Mutating an antibody Fv against HypC

The target is the hydrogenase assembly protein HypC: MCLGIPVKVVEIKGKQGIGDIGGVRREVDLRFLEDVKVGDYVILHAGFAIQKLNEEEAKETLSFLEKMNM

The starting Fv, with heavy (H:) and light (L:) chains each numbered sequentially: VH: QVQLVQSGAEVKKPGASVKVSCKASGYTFTDHIMNWMRQAPGQGLEWMGWIFPLLGKPTYADKFQGRVTFTLDTSISTAYMELSRLRSDDTAVYYCARENVGSYAFDYWGQGTLVTVSS VL: DVVMTQSPLSLPVTLGQPASISCRSSQSLLLVNGDYDLHWYLQKPGQSPQLLIYLASNRASGVPDRFSGSGSGTDFTLKISRVEAEDVGVYYCMQNLQEEATFGQGTKLEIK

Here is the predicted structure of the unmutated complex.
């Protein structure tokens, strides 16, 4: 099971957004998700936001990745 | 090399259905949206919708909602477009095209499939 | 839906001379990162469309540098600095991130 990278959505314009993880900004394509708001966490796959996460889920995912090799 | 190879030309009668295939190679099929377009003789390009192979979930242009279905066979990296209840004004060349993730442009196109609907 | 309007629809050009094609959208195509969601395609006679310019101004791989794109907001231009015989075909602009993807009507470039 390959985990996508969770990012925090910091800007939204139409189907496009900007996500942030640890201060690094990334373009995200939001076309598959409904009702995404600034502040939400999303999982990226190949530049697409494919799933919304609650904040707890996002923190758990980031903590897991840090333990693996960060 | 990225390649999209479509099925051959079809001749259909009004009221029938047609299913066009688009076989992808040279890239990870599930990483890119596949778009479908058509072009009637002497006319411009018309977008029909897209499907994302990772999620299997299509979106259809309003004009085609209810008549078009996009499906996949990911085991052979192939997308399908089926258009039902054909009319003579559905005569067109049908194209699949891959969407580039970073640019949203359609960077590779299939060779086109002529569908002729004649009464 | 976003309407894409091209002009001219027919463009006869003398070999070696410049050509210019306009594309206007009914809504701004500005993206959050400052790029524009505007792409140009060439469909040569008897062929599938091929990507020329993406995000308003970037040439696709293998596209000669005599092709250039520019513009902002709702007004975009494709220029060919010196038309060659192989440039004959129909040129389309397209946007892809506003509701449904939509194409301009096409501009047929011919050598006169």
């Amino acid at each position: 099971m390959c985990l996508g990278i969770p990012v925090k959505v910091v800007e939204i314009k139409g189907k496009q957004g900007i996500g942030d993880i640890g201060g690094v900004r990334r373009e995200v394509d939001l076309r598959f998700l409904e009702d995404v708001k600034v502040g939400d966490y999303v999982i990226l796959h190949a530049g697409f936001a494919i799933q919304k996460l609650n904040e707890e889920e996002a923190k758990e995912t980031l903590s897991f990745l840090e333990k693996m090799n960060m | 090399q990225v390649q999209l190879v479509q099925s051959g030309a079809e001749v259909k009668k009004p009221g029938a259905s047609v299913k066009v295939s688009c076989k992808a190679s040279g890239y990870t099929f599930t990483d890119h949206i596949m778009n479908w377009m058509r072009q009637a003789p002497g006319q411009g390009l018309e977008w029909m919708g897209w499907i994302f192979p990772l999620l299997g979930k299509p979106t259809y242009a309003d004009k085609f909602q209810g008549r078009v279905t996009f499906t996949l066979d990911t085991s052979i990296s192939t997308a399908y477009m089926e258009l039902s209840r054909l009319r003579s004004d559905d005569t067109a060349v049908y194209y699949c095209a891959r969407e580039n993730v970073g640019s949203y442009a359609f960077d590779y196109w299939g060779q086109g499939t002529l569908v002729t609907v004649s009464s | 839906d976003v309407v894409m309007t091209q002009s001219p629809l027919s463009l006869p050009v003398t070999l070696g001379q410049p050509a210019s094609i306009s594309c206007r959208s009914s809504q701004s195509l500005l993206l959050v990162n400052g790029d524009y969601d505007l792409h140009w395609y060439l469909q040569k006679p008897g062929q599938s469309p091929q990507l020329l310019i993406y995000l308003a101004s970037n040439r696709a791989s293998g596209v000669p540098d005599r092709f250039s794109g520019s513009g902002s907001g709702t007004d975009f231009t494709l220029k060919i600095s010196r038309v060659e015989a192989e440039d004959v075909g129909v040129y389309y602009c397209m946007q892809n991130l506003q509701e449904e993807a939509t194409f301009g009507q096409g501009t047929k470039l011919e050598i006169k």

All structures and binding effects described here come from computer prediction, not laboratory measurement.

Trial 1. What does L:V32I, in CDR-L1, do to the starting design?

Prediction: It makes a far better predicted binder, which becomes the incumbent. Valine lies against target E11, Q16 and I18, with a backbone hydrogen bond to Q16. Isoleucine keeps these contacts and also reaches target I12, K13 and G17. Its extra carbon probably fills out the fit against these strands, outweighing the hydrogen bonds lost from H:Y104 to target Q16 and from L:N96 to target K15.

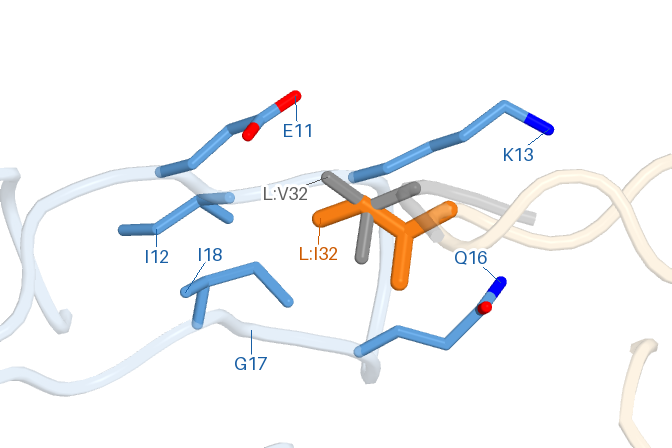
L:V32I, with the old side chain gray, the new one orange, and target E11, I12, K13, Q16, G17 and I18 blue. The close-ups each come from a single predicted structure, whose polar contacts are dashed; the text counts only contacts that most of the models share.

Trial 2. How does H:K57I, in CDR-H2, fare?

Prediction: It ranks about the same, so the incumbent stays. Lysine hydrogen-bonds to the backbone of target F32, whereas isoleucine finds no lasting contact. Meanwhile, target R31 trades its contact with H:I33 for one with L:L97. The lysine's bond appears dispensable.

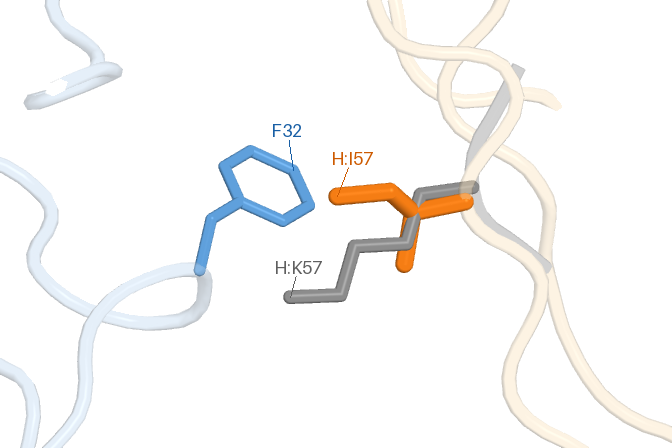
H:K57I beside target F32.

Trial 3. What follows when H:D31M removes a charge from CDR-H1?

Prediction: The variant underperforms in silico and is dropped. Aspartate hydrogen-bonds to target H45 and touches A46, while methionine only rests against H45. The contacts of H:L54 with target I50 and H:V101 with target F48 also disappear. A short hydrogen-bond acceptor seems to suit this histidine better than a long nonpolar chain.

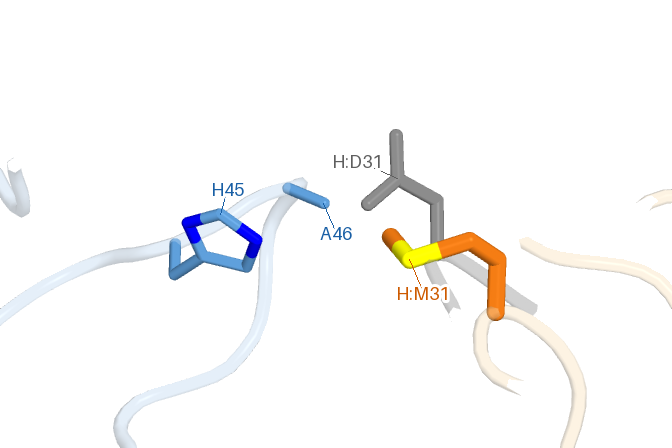
H:D31M with target H45 and A46.

Trial 4. What about H:I33E+H:Y104H, in CDR-H1 and CDR-H3?

Prediction: The pair ranks far worse and is discarded. In the incumbent, H:I33 sits against target R31, F32 and F48, while H:Y104 only grazes target D29 and R31. The variant cannot be placed reliably, so its contacts are unknown. Burying a charge beside two phenylalanines could be costly, but neither mutation is tested alone.

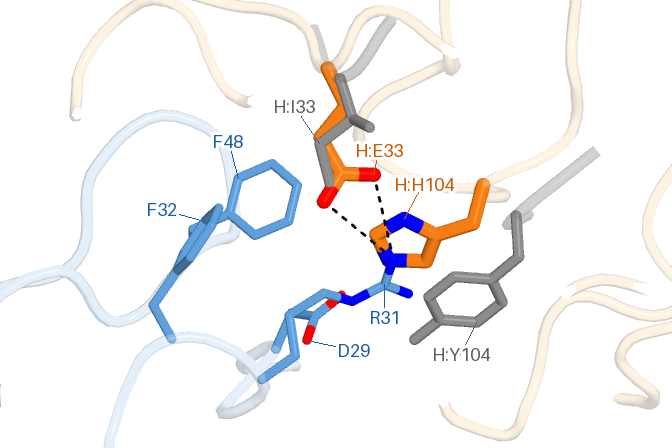
H:I33E+H:Y104H with target D29, R31, F32 and F48.

Trial 5. How does the design respond to H:F52V in CDR-H2?

Prediction: It becomes a poorer predicted binder, so phenylalanine stays. The ring touches both target F32 and F48, but valine reaches only F32. Elsewhere, L:I32 loses target I12, and H:Y104 regains its bond to target Q16. Spanning both target rings probably takes a large side chain.

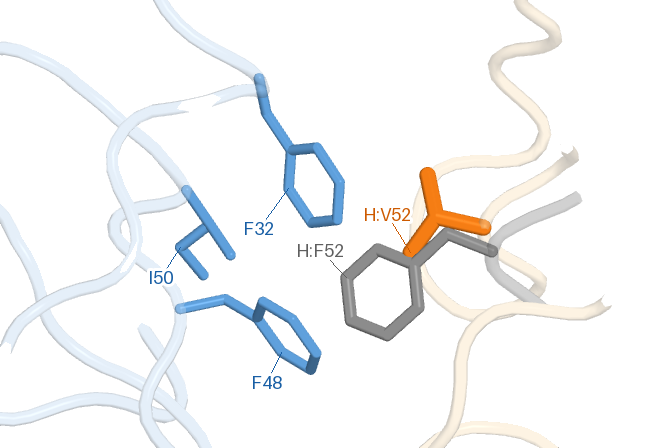
H:F52V near target F32, F48 and I50.

Trial 6. Where does L:I32N, in CDR-L1, rank?

Prediction: Far worse than the incumbent, which stands. Isoleucine covers target E11 to K13 and Q16 to I18, whereas asparagine yields no dependable model of the complex. The two are similar in size, suggesting that this position needs nonpolar surface.

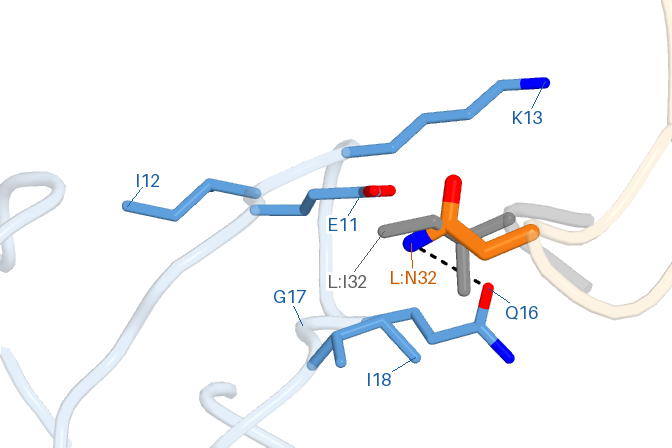
L:I32N with target E11 to K13 and Q16 to I18.

Trial 7. What comes of H:D31F+H:L54M, in CDR-H1 and CDR-H2?

Prediction: This is a far poorer predicted binder and is not kept. H:F31 loses the aspartate's hydrogen bond and merely brushes target H45, A46 and F48. H:M54 retains the leucine's contact with target H45 but not I50. New contacts from H:Y104 and L:N96 around target K15 and Q16 apparently do not compensate. The result fits a preference for H:D31, though either mutation may contribute.

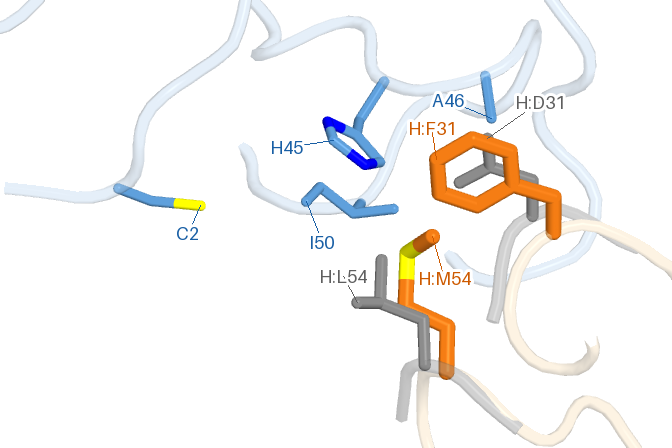
H:D31F+H:L54M with target C2, H45, A46 and I50.

Trial 8. What is the effect of L:L30Y in CDR-L1?

Prediction: The ranking hardly moves, and leucine stays. Its backbone hydrogen bond to target K13 gives way to glancing contact between tyrosine and target K13 and Q16. Neither that bond nor the added ring seems decisive.

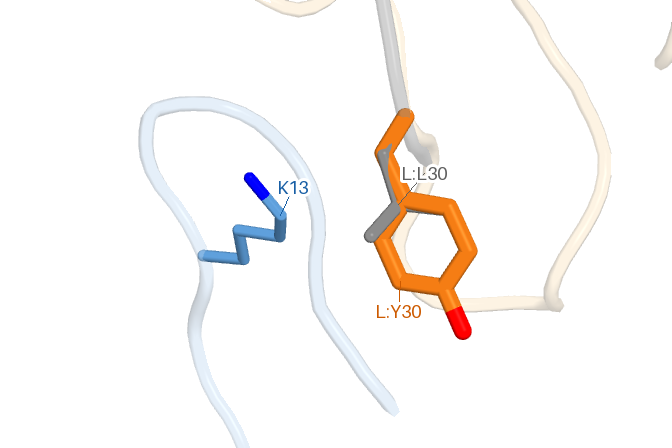
L:L30Y beside target K13.

Trial 9. How does L:L31Q+L:N33R, also in CDR-L1, compare?

Prediction: It underperforms the incumbent in silico and is set aside. L:Q31 lies against target Q16 as leucine does. L:R33 still touches target E27, replacing asparagine's hydrogen bond with a salt bridge. These contacts do not explain the decline, a reminder that pairing opposite charges guarantees no gain.

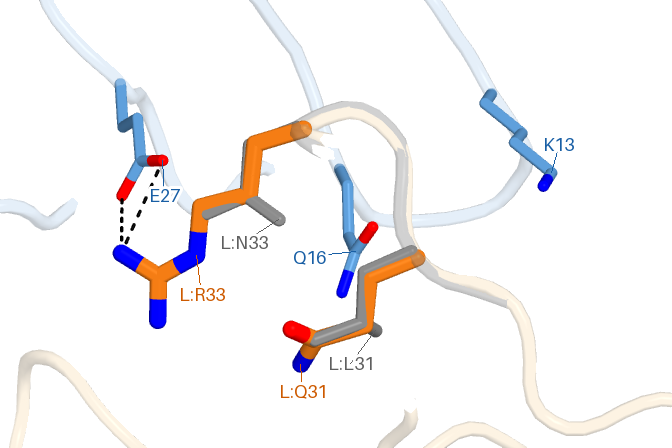
L:L31Q+L:N33R with target K13, Q16 and E27.

Trial 10. What happens with H:L54F in CDR-H2?

Prediction: The variant outperforms the incumbent in silico and replaces it. Like leucine, phenylalanine contacts target H45 and I50. H:T30 gains a backbone hydrogen bond to target H45, H:E99 is no longer close to the like-charged target D29, and H:V101 loosens from target F48. The flat ring may seat better against the histidine, though the surrounding shifts could also matter.

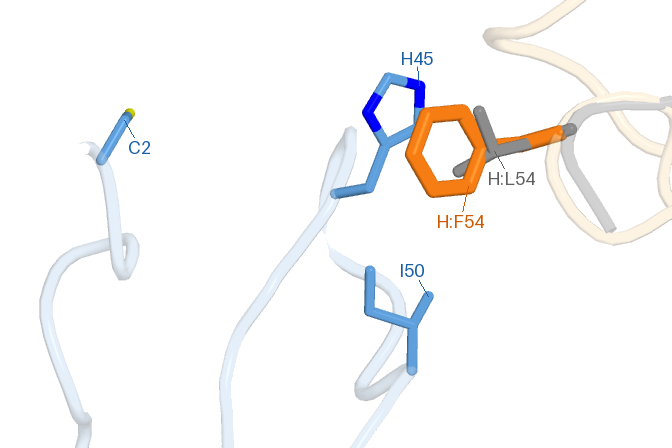
H:L54F near target C2, H45 and I50.

Trial 11. What does adding a hydroxyl to CDR-H3 through H:V101T do?

Prediction: Predicted binding is essentially unchanged, and valine remains. Valine skims target A46 and F48, while the similarly shaped threonine settles against F48. That closer contact brings no evident benefit.

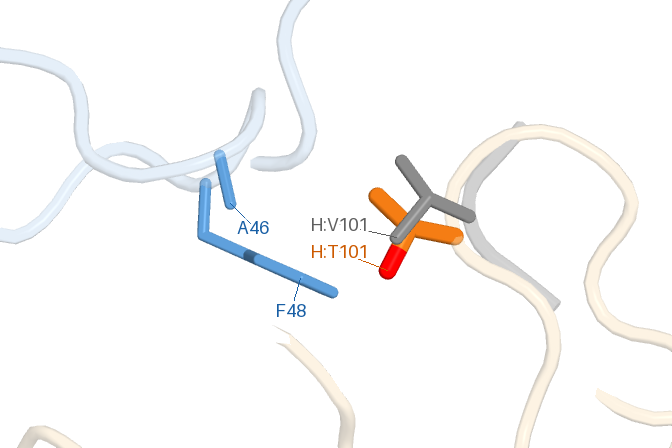
H:V101T with target A46 and F48.

Trial 12. How does H:I33V+H:W50Y, in CDR-H1 and CDR-H2, turn out?

Prediction: It is a better predicted binder, and both mutations enter the incumbent. H:V33 keeps isoleucine's contacts with target F32 and F48 but gives up R31. H:Y50 touches target R31 and F32, where the preceding incumbent's tryptophan touches only R31. Two smaller side chains may accommodate this target loop better, even with H:E99 back near target D29. The credit belongs to the pair.

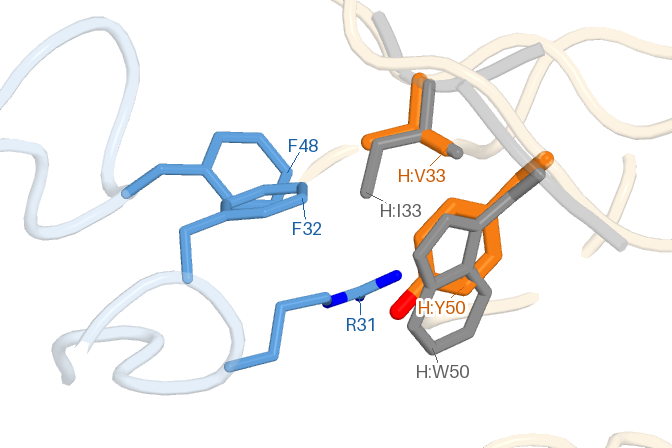
H:I33V+H:W50Y with target R31, F32 and F48.

Trial 13. And H:L55M+L:I32E, in CDR-H2 and CDR-L1?

Prediction: The combination ranks far worse, leaving the incumbent in place. H:M55 preserves leucine's contacts with target F32 and I50. L:E32 keeps the backbone bond to target Q16, but its packing shrinks to K13 and I18, and its negative charge approaches target E11. Repulsion and lost packing are plausible causes, despite new bonds from L:N96 to target K15, but the methionine's effect cannot be separated.

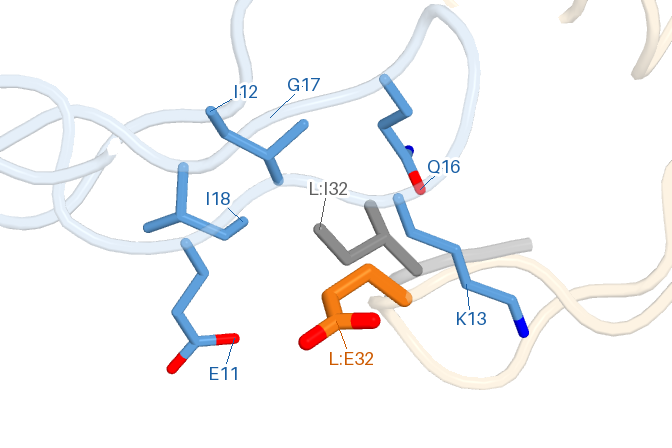
L:I32E with target E11 to K13 and Q16 to I18.

Trial 14. What results from H:V33Y in CDR-H1?

Prediction: A far poorer predicted binder, so valine stays. Tyrosine adds target R31 to valine's contacts with F32 and F48, and H:V101, H:Y104 and L:L97 gain contacts too. However, H:T30 loses its backbone bond to target H45. The bulky ring may push CDR-H1 out of position, at a cost the added contacts cannot repay.

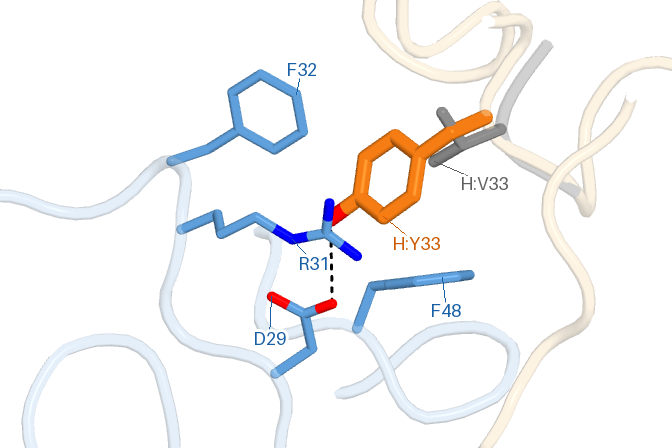
H:V33Y among target D29, R31, F32 and F48.

Trial 15. How does H:K57Q, in CDR-H2, perform?

Prediction: It is roughly level with the incumbent in silico and is not adopted. Glutamine rests against target F32 instead of bonding to its backbone as lysine does. Together with H:K57I, this suggests a tolerant position.

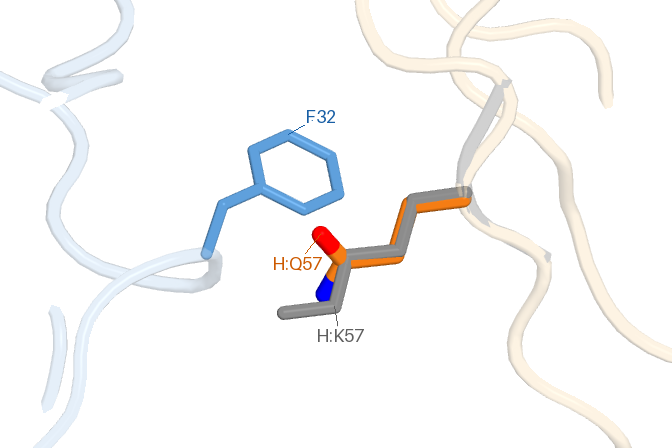
H:K57Q beside target F32.

Trial 16. Where does H:T30E+L:L97I, in CDR-H1 and CDR-L3, land?

Prediction: It ranks about the same, and the incumbent is retained. The backbone bond from H:T30 to target H45 and the packing of L:L97 against target Q16 both fade to marginal contact. H:E99 also moves clear of target D29, so these changes may be minor or may cancel.

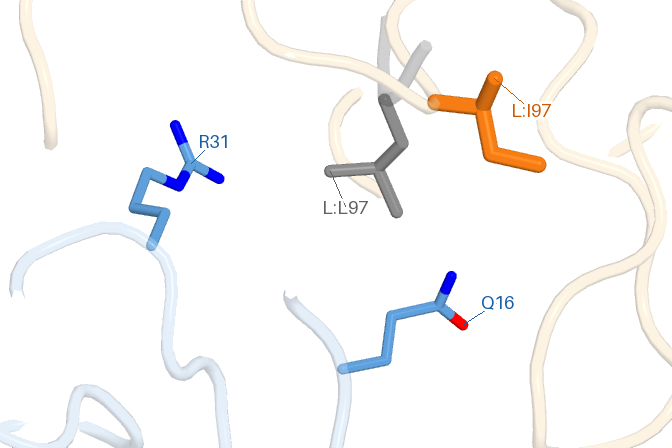
L:L97I with target Q16 and R31.

The best design overall carries H:I33V+H:W50Y+H:L54F+L:V32I. It is a far better predicted binder than the start, with a confidently modelled interface.

Its sequence is: VH: QVQLVQSGAEVKKPGASVKVSCKASGYTFTDHVMNWMRQAPGQGLEWMGYIFPFLGKPTYADKFQGRVTFTLDTSISTAYMELSRLRSDDTAVYYCARENVGSYAFDYWGQGTLVTVSS VL: DVVMTQSPLSLPVTLGQPASISCRSSQSLLLINGDYDLHWYLQKPGQSPQLLIYLASNRASGVPDRFSGSGSGTDFTLKISRVEAEDVGVYYCMQNLQEEATFGQGTKLEIK

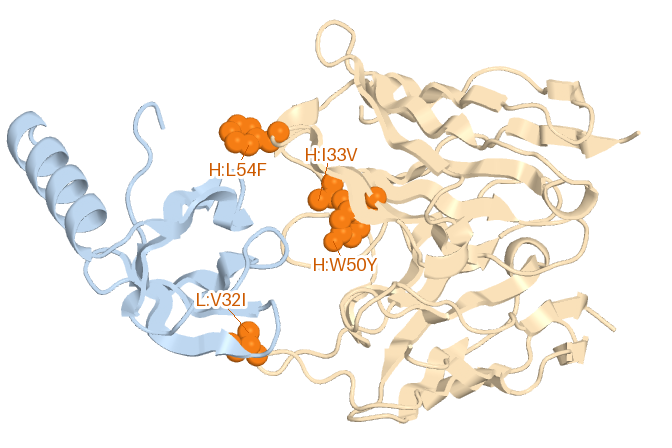
The whole final complex, with the target pale blue, the binder pale orange, and side chains that differ from the start as orange spheres.

What does HypC want from a binder? The predictions favor closely fitted, largely nonpolar packing in two areas. On the target strands spanning E11 to I18, they favor isoleucine at L:32, flanked by L:L31 against target Q16 and L:N33 bonded to target E27.

Around target F32, H45, F48 and I50, they favor aromatic rings at H:52 and H:54, and a compact H:V33 paired with H:Y50. H:D31 supplies a short polar partner for target H45. H:L55 adds packing and H:E99 forms a salt bridge with target R31, though neither is tested alone. H:30, H:57, H:101, L:30 and L:97 tolerate the substitutions tried.

The predictions argue against a polar side chain at L:32, a bulky one at H:33, a small one at H:52 and a large nonpolar one at H:31. Acidic residues at L:32 or H:33 also look unfavorable, although that evidence comes only from paired mutations.